Reading a minibinder's interface with the Clp protease

The binder covers a mostly helical surface of the ATP-dependent Clp protease proteolytic subunit, where nonpolar side chains and tyrosines lie among polar and acidic groups. The binder itself has 64 residues in three helices. All structures here are predictions, and every verdict on binding is computed from them rather than measured.

Target sequence: MVVEQTSRGERSYDIYSRLLNDRIIMLSDEVNDATASLVVAQLLYLEAQDPEKDIQLYINSPGGSITSGMAIYDTMNYIKSDVSTICIGMAASMGAFLLSAGAKGKRLALPNSEIMIHQPSGGAQGQATDINIQAERIIKMKKQLNQMLADATGQPLEKIERDTERDNFMSAQEACEYGLVDKVIEKR

Starting binder: MSRLAKRFIESMTPEEVEKLYALQLKIIRKAKEAFAGDPERLRQLEEAEANVRKFFDEVLEAMQ

Backbone model:
């Protein structure tokens, strides 16, 4: 029993180490300060190891914090290495945004994966002034994210605005036709 | 507590968590060395380290 638990612990460490050695980063949870910090650190680490080789970012995420997601996005664009994004399971909200932000021609999805886009949601509480400040911030973020999606997909901004009014679920093939990914992976 | 923290607590031993914690701190340290001439990346990595430490410290404390 104790030996098996020690073995499991060493296997978990070995798997993470092997993934990083193969230049693979996994985003398999909510986008928040912790997950974004792990991804950002790994992106910068892999860039430092070899700025000429691609990095693979696998995404299975419901999304989350826009601010945290933007930290990942900005880092992906900062580094010299191309970041190939691969959707497994689901890429929703900020997860779909990051999926579409991969290097052009290197944004991929597995055949049974699901991609979802929608507008930012949020609420505000407090005095009228505080509510107005938060509402203006959310509206500005919405416009910014929609423009980035338009740029990533080649879709007109007006179409992005309509298609993100509500949760918009797409199959891997639909997302490819929409321009969120470049290819549905059928084989290695 | 985040979903990731709960998943770590439920599926890992404290030893496994400590090894991953050490790995992430090593990754950050090596990245800081590589970007030592880049103040904006260093600031970003300092913030990332703080978030990583907060996360793993919370997980380990909850596992006691």
């Amino acid at each position: 029993m104790v030996v098996e638990q020690t073995s499991r612990g060493e296997r978990s460490y070995d798997i993470y180490s092997r993934l990083l050695n193969d230049r693979i980063i996994m985003l398999s949870d909510e986008v928040n300060d912790a997950t974004a910090s792990l991804v950002v650190a790994q992106l910068l680490y892999l860039e430092a190891q070899d700025p000429e080789k691609d990095i693979q970012l696998y995404i299975n995420s419901p999304g989350g914090s826009i601010t945290s997601g933007m930290a990942i996005y900005d880092t992906m664009n900062y580094i010299k290495s191309d970041v190939s994004t691969i959707c497994i399971g689901m890429a929703a909200s900020m997860g779909a945004f990051l999926l579409s932000a991969g290097a052009k021609g290197k944004r991929l999805a597995l055949p049974n994966s699901e991609i979802m886009i929608h507008q930012p949601s949020g609420g505000a509480q407090g005095q009228a002034t505080d509510i107005n400040i938060q509402a203006e911030r959310i509206i500005k973020m919405k416009k910014q994210l929609n423009q980035m999606l338009a740029d990533a997909t080649g879709q007109p901004l007006e179409k992005i605005e309509r298609d993100t009014e509500r949760d918009n679920f797409m199959s891997a093939q639909e997302a490819c036709e929409y321009g969120l990914v470049d290819k549905v992976i059928e084989k290695r | 507590m985040s979903r990731l923290a709960k998943r770590f607590i439920e599926s890992m031993t404290p030893e496994e968590v400590e090894k991953l914690y050490a790995l992430q701190l090593k990754i950050i340290r090596k990245a800081k060395e590589a970007f030592a001439g880049d103040p904006e990346r260093l600031r970003q990595l300092e913030e990332a380290e703080a978030n990583v430490r907060k996360f793993f410290d919370e997980v380990l404390e909850a596992m006691q």

Each mutant carries substitutions in the binder and is compared with the template, meaning the best design so far. The starting binder is the first template.

What happens with I27M in helix 2 and V52L in helix 3?

Result: Predicted affinity decreases sharply. In the template, Ile27 nestles among the target's Leu20, Ala41, Gln42 and Tyr45, while Val52 meets target Leu38. The mutant cannot be placed reliably, so its contacts are unknown. Both replacements reach farther and may fit poorly.

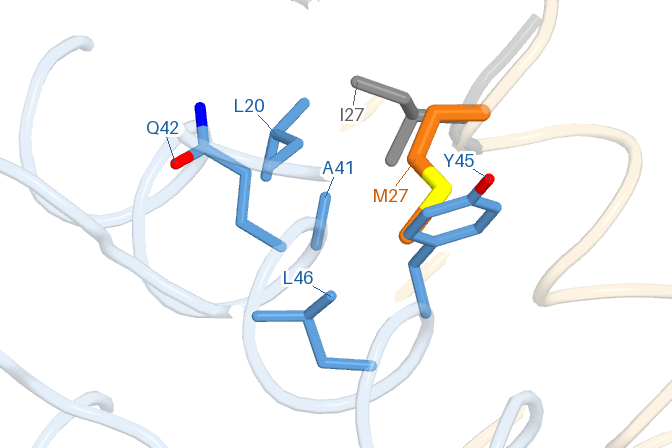
I27M overlaid on the template's pose near target Leu20, Ala41, Gln42 and Tyr45, with the old side chain gray, the new one orange and target residues blue. These views use one predicted model apiece and draw its polar contacts as dashes; the description keeps to bonds found in a majority of the models.

How do L23V and A31F, both in helix 2, fare?

Result: The mutant is much less likely to bind, by the model, which finds no dependable arrangement. Binder Leu23 normally touches target Tyr13, and Ala31 touches target Leu44. Valine may fall short, or phenylalanine may need more room than alanine leaves.

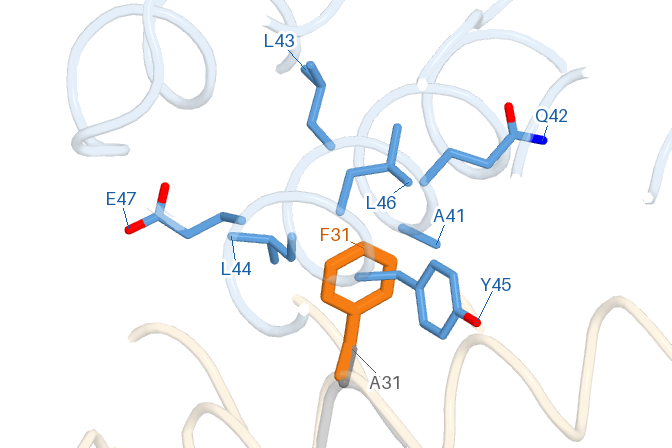
A31F overlaid on the template's pose near target Leu44 and Tyr45.

What about K19G in helix 2 with N51K in helix 3?

Result: The pair is predicted to be harmful. Gly19 loses the lysine's salt bridge to target Glu10 and only grazes Tyr13. Lys51 gains a salt bridge to target Asp33 but gives up the hydrogen bond to Ser37. The new charge pair apparently cannot cover these losses, and glycine may also loosen the helix.

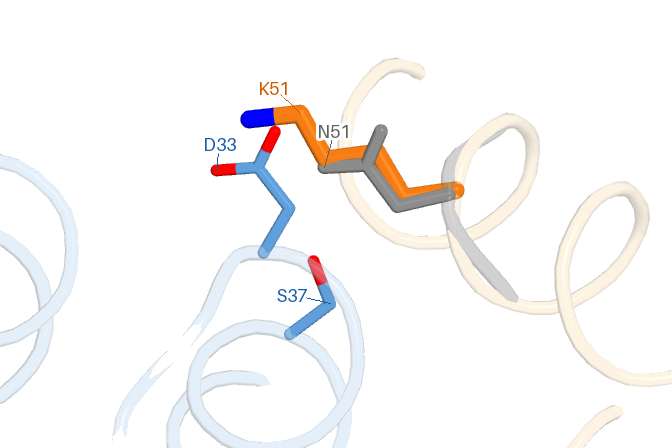
N51K beside target Asp33 and Ser37.

What follows from A31H and F35Q in helix 2?

Result: The predicted effect is strongly negative, and the binder's placement becomes uncertain. Ala31 and Phe35 both rest against target Leu44 in the template. Polar replacements probably make poor partners for that greasy side chain.

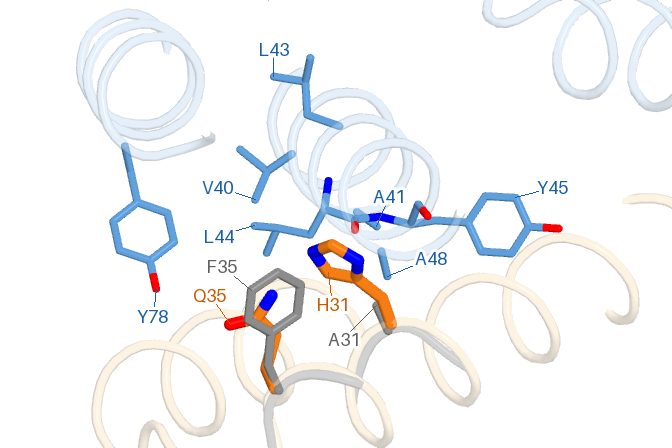
A31H and F35Q overlaid on the template's pose around target Leu44.

How does the binder respond to I9V in helix 1 and E15W in helix 2?

Result: Predicted affinity increases greatly, and this mutant becomes the template. Binder position 9 has no consistent target contact before or after. Glu15 has none either, but Trp15 brushes the target's Gln5, Thr6, Gly9 and Glu10. Adding a broad ring and removing a negative charge near Glu10 could both help, although these light contacts hardly explain so large a gain, and Val9 may contribute.

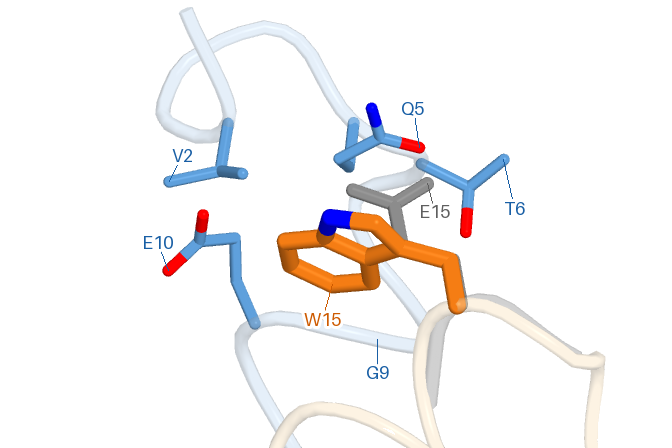
E15W near target Gln5, Thr6, Gly9 and Glu10.

What do S11W in helix 1 and M12A in the adjoining loop do?

Result: This mutant underperforms in silico. Ser11 makes a backbone hydrogen bond to target Arg8, whereas Trp11 only skims Glu4 and Arg8. Ala12 drops the methionine's faint contact with target Ser12. The ring seems to gain too little to replace what is lost.

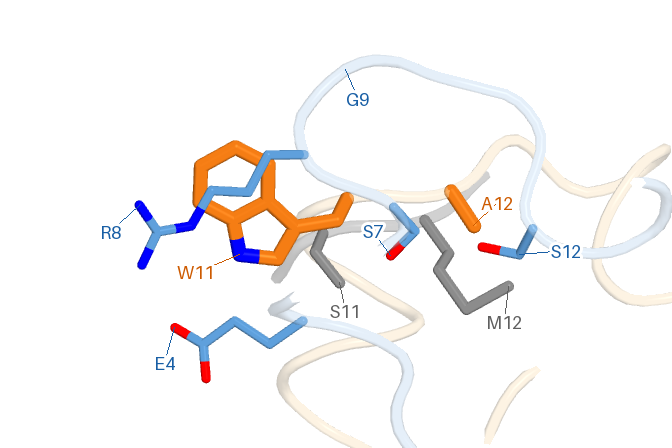
S11W and M12A near target Glu4, Arg8 and Ser12.

What comes of R7N in helix 1 with D38A in the loop after helix 2?

Result: The combination is predicted to be very harmful. Asn7 loses the arginine's salt bridge to target Asp29, and Ala38 cannot keep the aspartate's hydrogen bond to target Tyr78. Binder Arg41 also leaves target Leu44. Two separate polar anchors disappear together, which plausibly explains the drop.

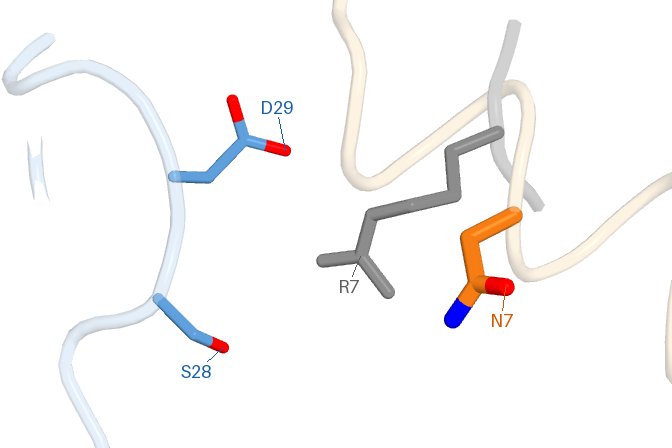
R7N beside target Ser28 and Asp29.

How do M12D in the first loop and I27Y in helix 2 compare with the template?

Result: They underperform badly in silico, with no trustworthy placement. Met12 has only slight contact with target Ser12, while Ile27 sits against the target's Leu20, Ala41 and Tyr45. Crowding by the tyrosine ring is a reasonable suspect, though the added charge may matter too.

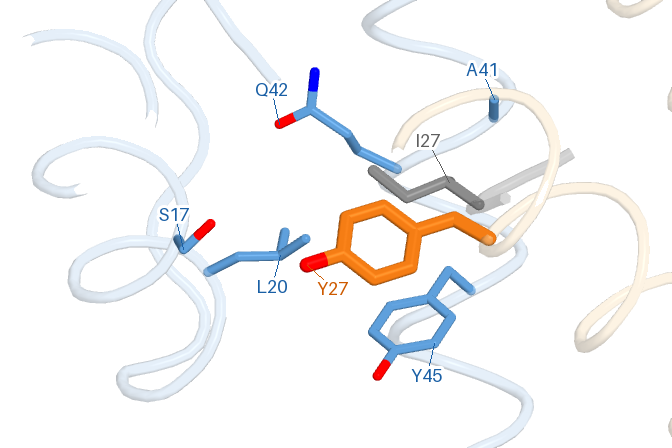
I27Y among target Leu20, Ala41, Gln42 and Tyr45.

What is the effect of L4Y in helix 1 with I27W in helix 2?

Result: Binding is far less likely, by the model, and the complex is left unresolved. Leu4 normally leans on target Asp29. Both substitutions add aromatic bulk, and tryptophan may overfill the space Ile27 occupies between target Leu20 and Tyr45.

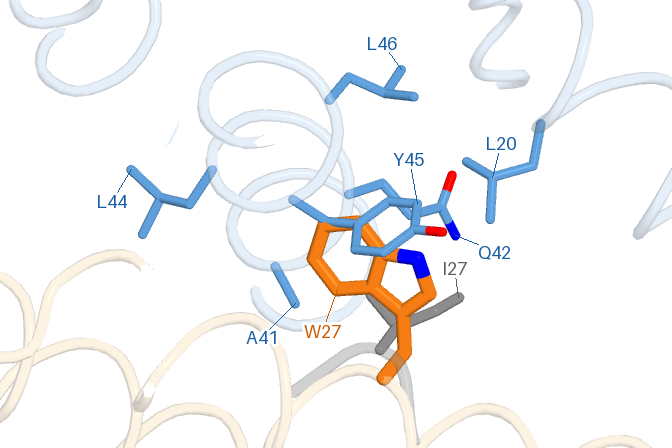
I27W overlaid on the template's pose near target Leu20, Ala41 and Tyr45.

How about L20A and I27T in helix 2?

Result: Predicted affinity decreases steeply. Binder Ala20 loses the leucine's contact with target Tyr16 and just reaches Tyr13. Thr27 keeps target Tyr45 and picks up Gln42, but leaves Leu20 and Ala41. Binder Leu23 and Ala31 gain contacts with target Ser17 and Tyr45, respectively, yet these apparently cannot offset the lost nonpolar surface.

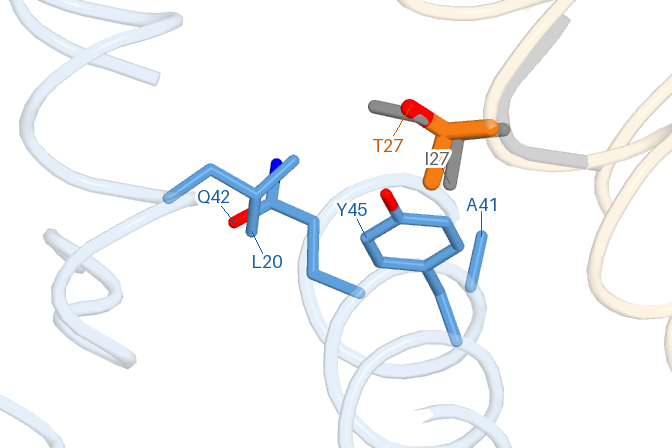
I27T among target Leu20, Ala41, Gln42 and Tyr45.

What happens with R7Q in helix 1 and A48W in helix 3?

Result: The predicted effect is heavily negative, and no credible complex emerges. Glutamine lacks the charge Arg7 uses to pair with target Asp29. Ala48 lies against target Ser37, where tryptophan could force the helices apart.

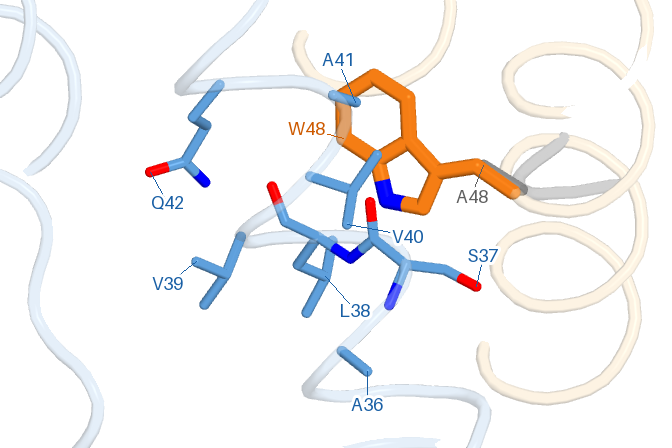
A48W overlaid on the template's pose near target Ser37, Val40 and Ala41.

How do I27F in helix 2 and R41V in helix 3 perform?

Result: The mutant falls far short of the template in silico and has no settled position. Phenylalanine puts another ring into Ile27's site beside target Ala41 and Tyr45. Valine removes the long side chain with which binder Arg41 reaches target Leu44 and Tyr78. Either could be responsible.

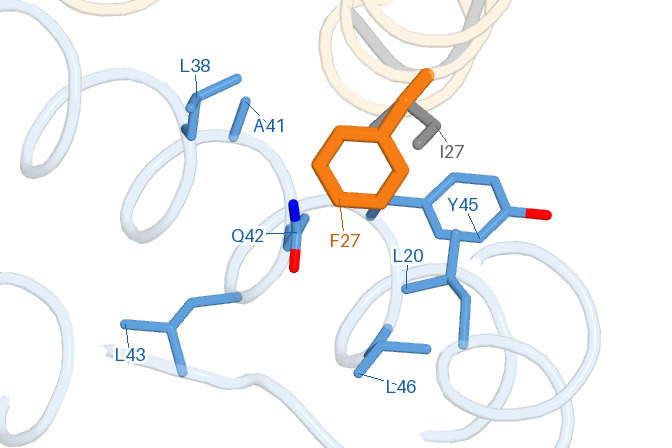
I27F overlaid on the template's pose near target Leu20, Ala41 and Tyr45.

What about D38R in the second loop with V52L in helix 3?

Result: These substitutions are predicted to be severely harmful, leaving the binder's location in doubt. Arginine reverses the charge of binder Asp38, the hydrogen-bond partner of target Tyr78. Leucine may sit less well than Val52 against target Leu38, but it is never tested alone.

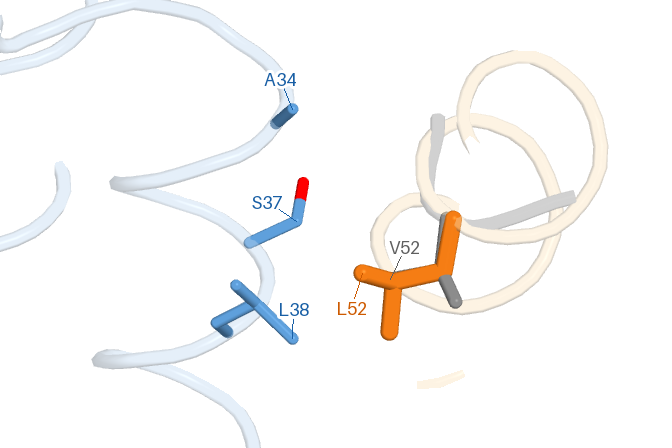
V52L near target Ala34, Ser37 and Leu38.

What do K30R in helix 2 and F55W in helix 3 bring?

Result: Predicted affinity decreases by a wide margin. Arg30 still touches target Tyr45, and Trp55 still touches target Ala34, as their predecessors do. The contacts do not explain this loss.

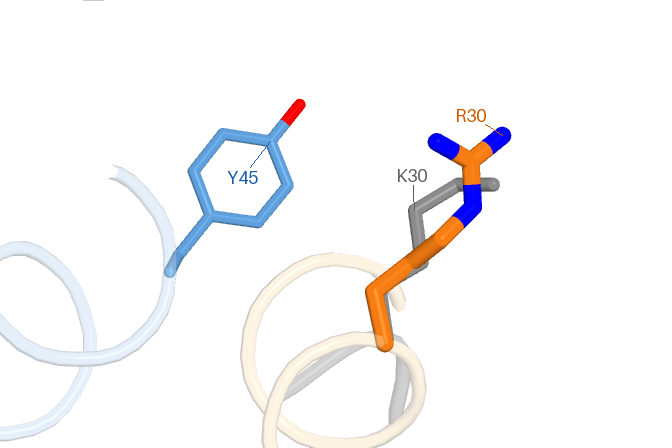
K30R beside target Tyr45.

How does W15H in helix 2 fare alongside A48N in helix 3?

Result: The model makes this mutant much less likely to bind. His15 loses the tryptophan's light contacts around target Gln5 and Gly9. Asn48 adds a hydrogen bond to target Ser37 and touches Val40. Binder Arg3 gains a salt bridge to target Asp29, while Arg41 leaves target Leu44. Losing the larger ring, or fitting asparagine into a narrow gap, may outweigh the new bonds.

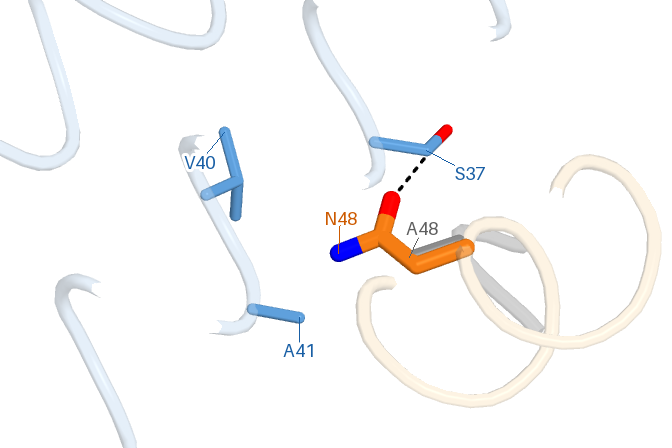
A48N near target Ser37, Val40 and Ala41.

What follows from R7M in helix 1 and N51K in helix 3?

Result: The pair is predicted to do serious harm, and the model cannot position the binder with confidence. Methionine cannot form Arg7's salt bridge to target Asp29. Lysine again displaces Asn51, which touches target Asp33 and hydrogen-bonds to Ser37. Both polar links may matter.

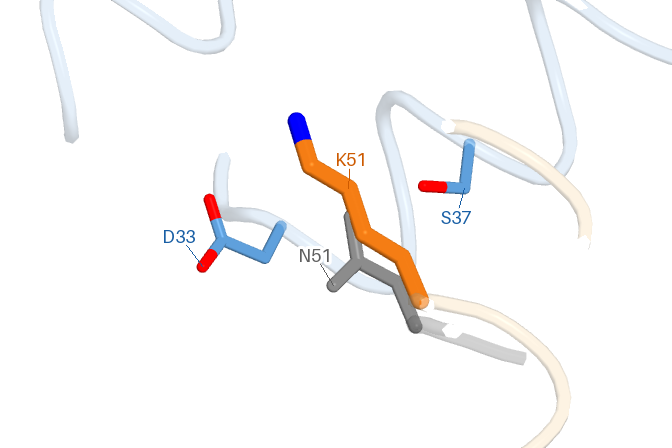
N51K near target Asp33 and Ser37.

What is the effect of I27V in helix 2 with V52I in helix 3?

Result: The mutant outperforms the template in silico and replaces it. Val27 keeps target Ala41 and Tyr45, trading Leu20 for Gln42. Ile52 keeps target Leu38 and adds Ser37, while binder Ala31 gains target Tyr45. Both replacements remain nonpolar and branched close to the backbone. Trimming one site while filling the other may seat the helices better, but their contributions cannot be separated.

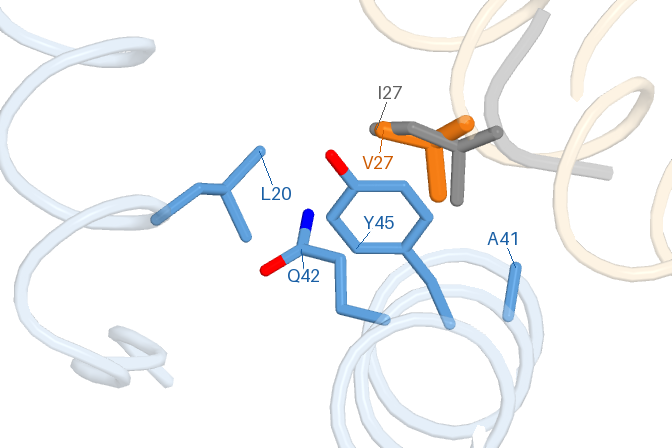
I27V among target Leu20, Ala41, Gln42 and Tyr45.

How do A31I in helix 2 and A48L in helix 3 fare?

Result: The predicted effect is sharply negative, with no convincing placement. Ala31 lies against target Leu44 and Tyr45, and Ala48 against target Ser37. Both replacements are nonpolar, so excess bulk is the likelier problem.

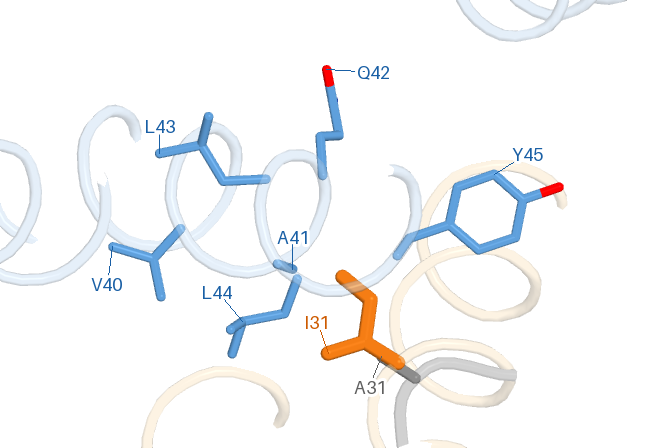
A31I overlaid on the template's pose near target Leu44 and Tyr45.

The best design overall carries I9V, E15W, I27V and V52I. It far outperforms the starting binder in silico, and its interface is predicted with confidence. In this complex, binder Trp15 lies against target Gln5 and hydrogen-bonds to it.

Final binder: MSRLAKRFVESMTPWEVEKLYALQLKVIRKAKEAFAGDPERLRQLEEAEANIRKFFDEVLEAMQ

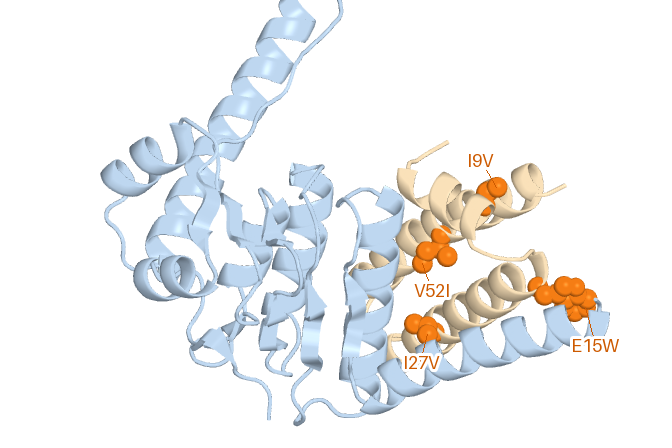
The whole final complex, with the target pale blue, the binder pale orange and side chains that differ from the start as orange spheres.

What does this target want from a binder? Because the substitutions come in pairs, preferences at single positions are inferences. The predictions favor a closely fitted nonpolar center: binder Val27 against target Ala41 and Tyr45, Ile52 against Ser37 and Leu38, and Phe35 against Leu44, with small alanines at binder positions 31 and 48. Binder Leu20 and Leu23 cover target Tyr16 and Tyr13, and Trp15 extends the interface to Gln5.

Around that center, the predictions favor keeping polar partners: binder Arg7 for target Asp29, Asp38 and Arg41 for Tyr78, and Asn51 for Ser37. They weigh against rings, methionine or threonine at binder position 27, leucine at 52, larger residues at 31 and 48, and loss of the positive charge at 7.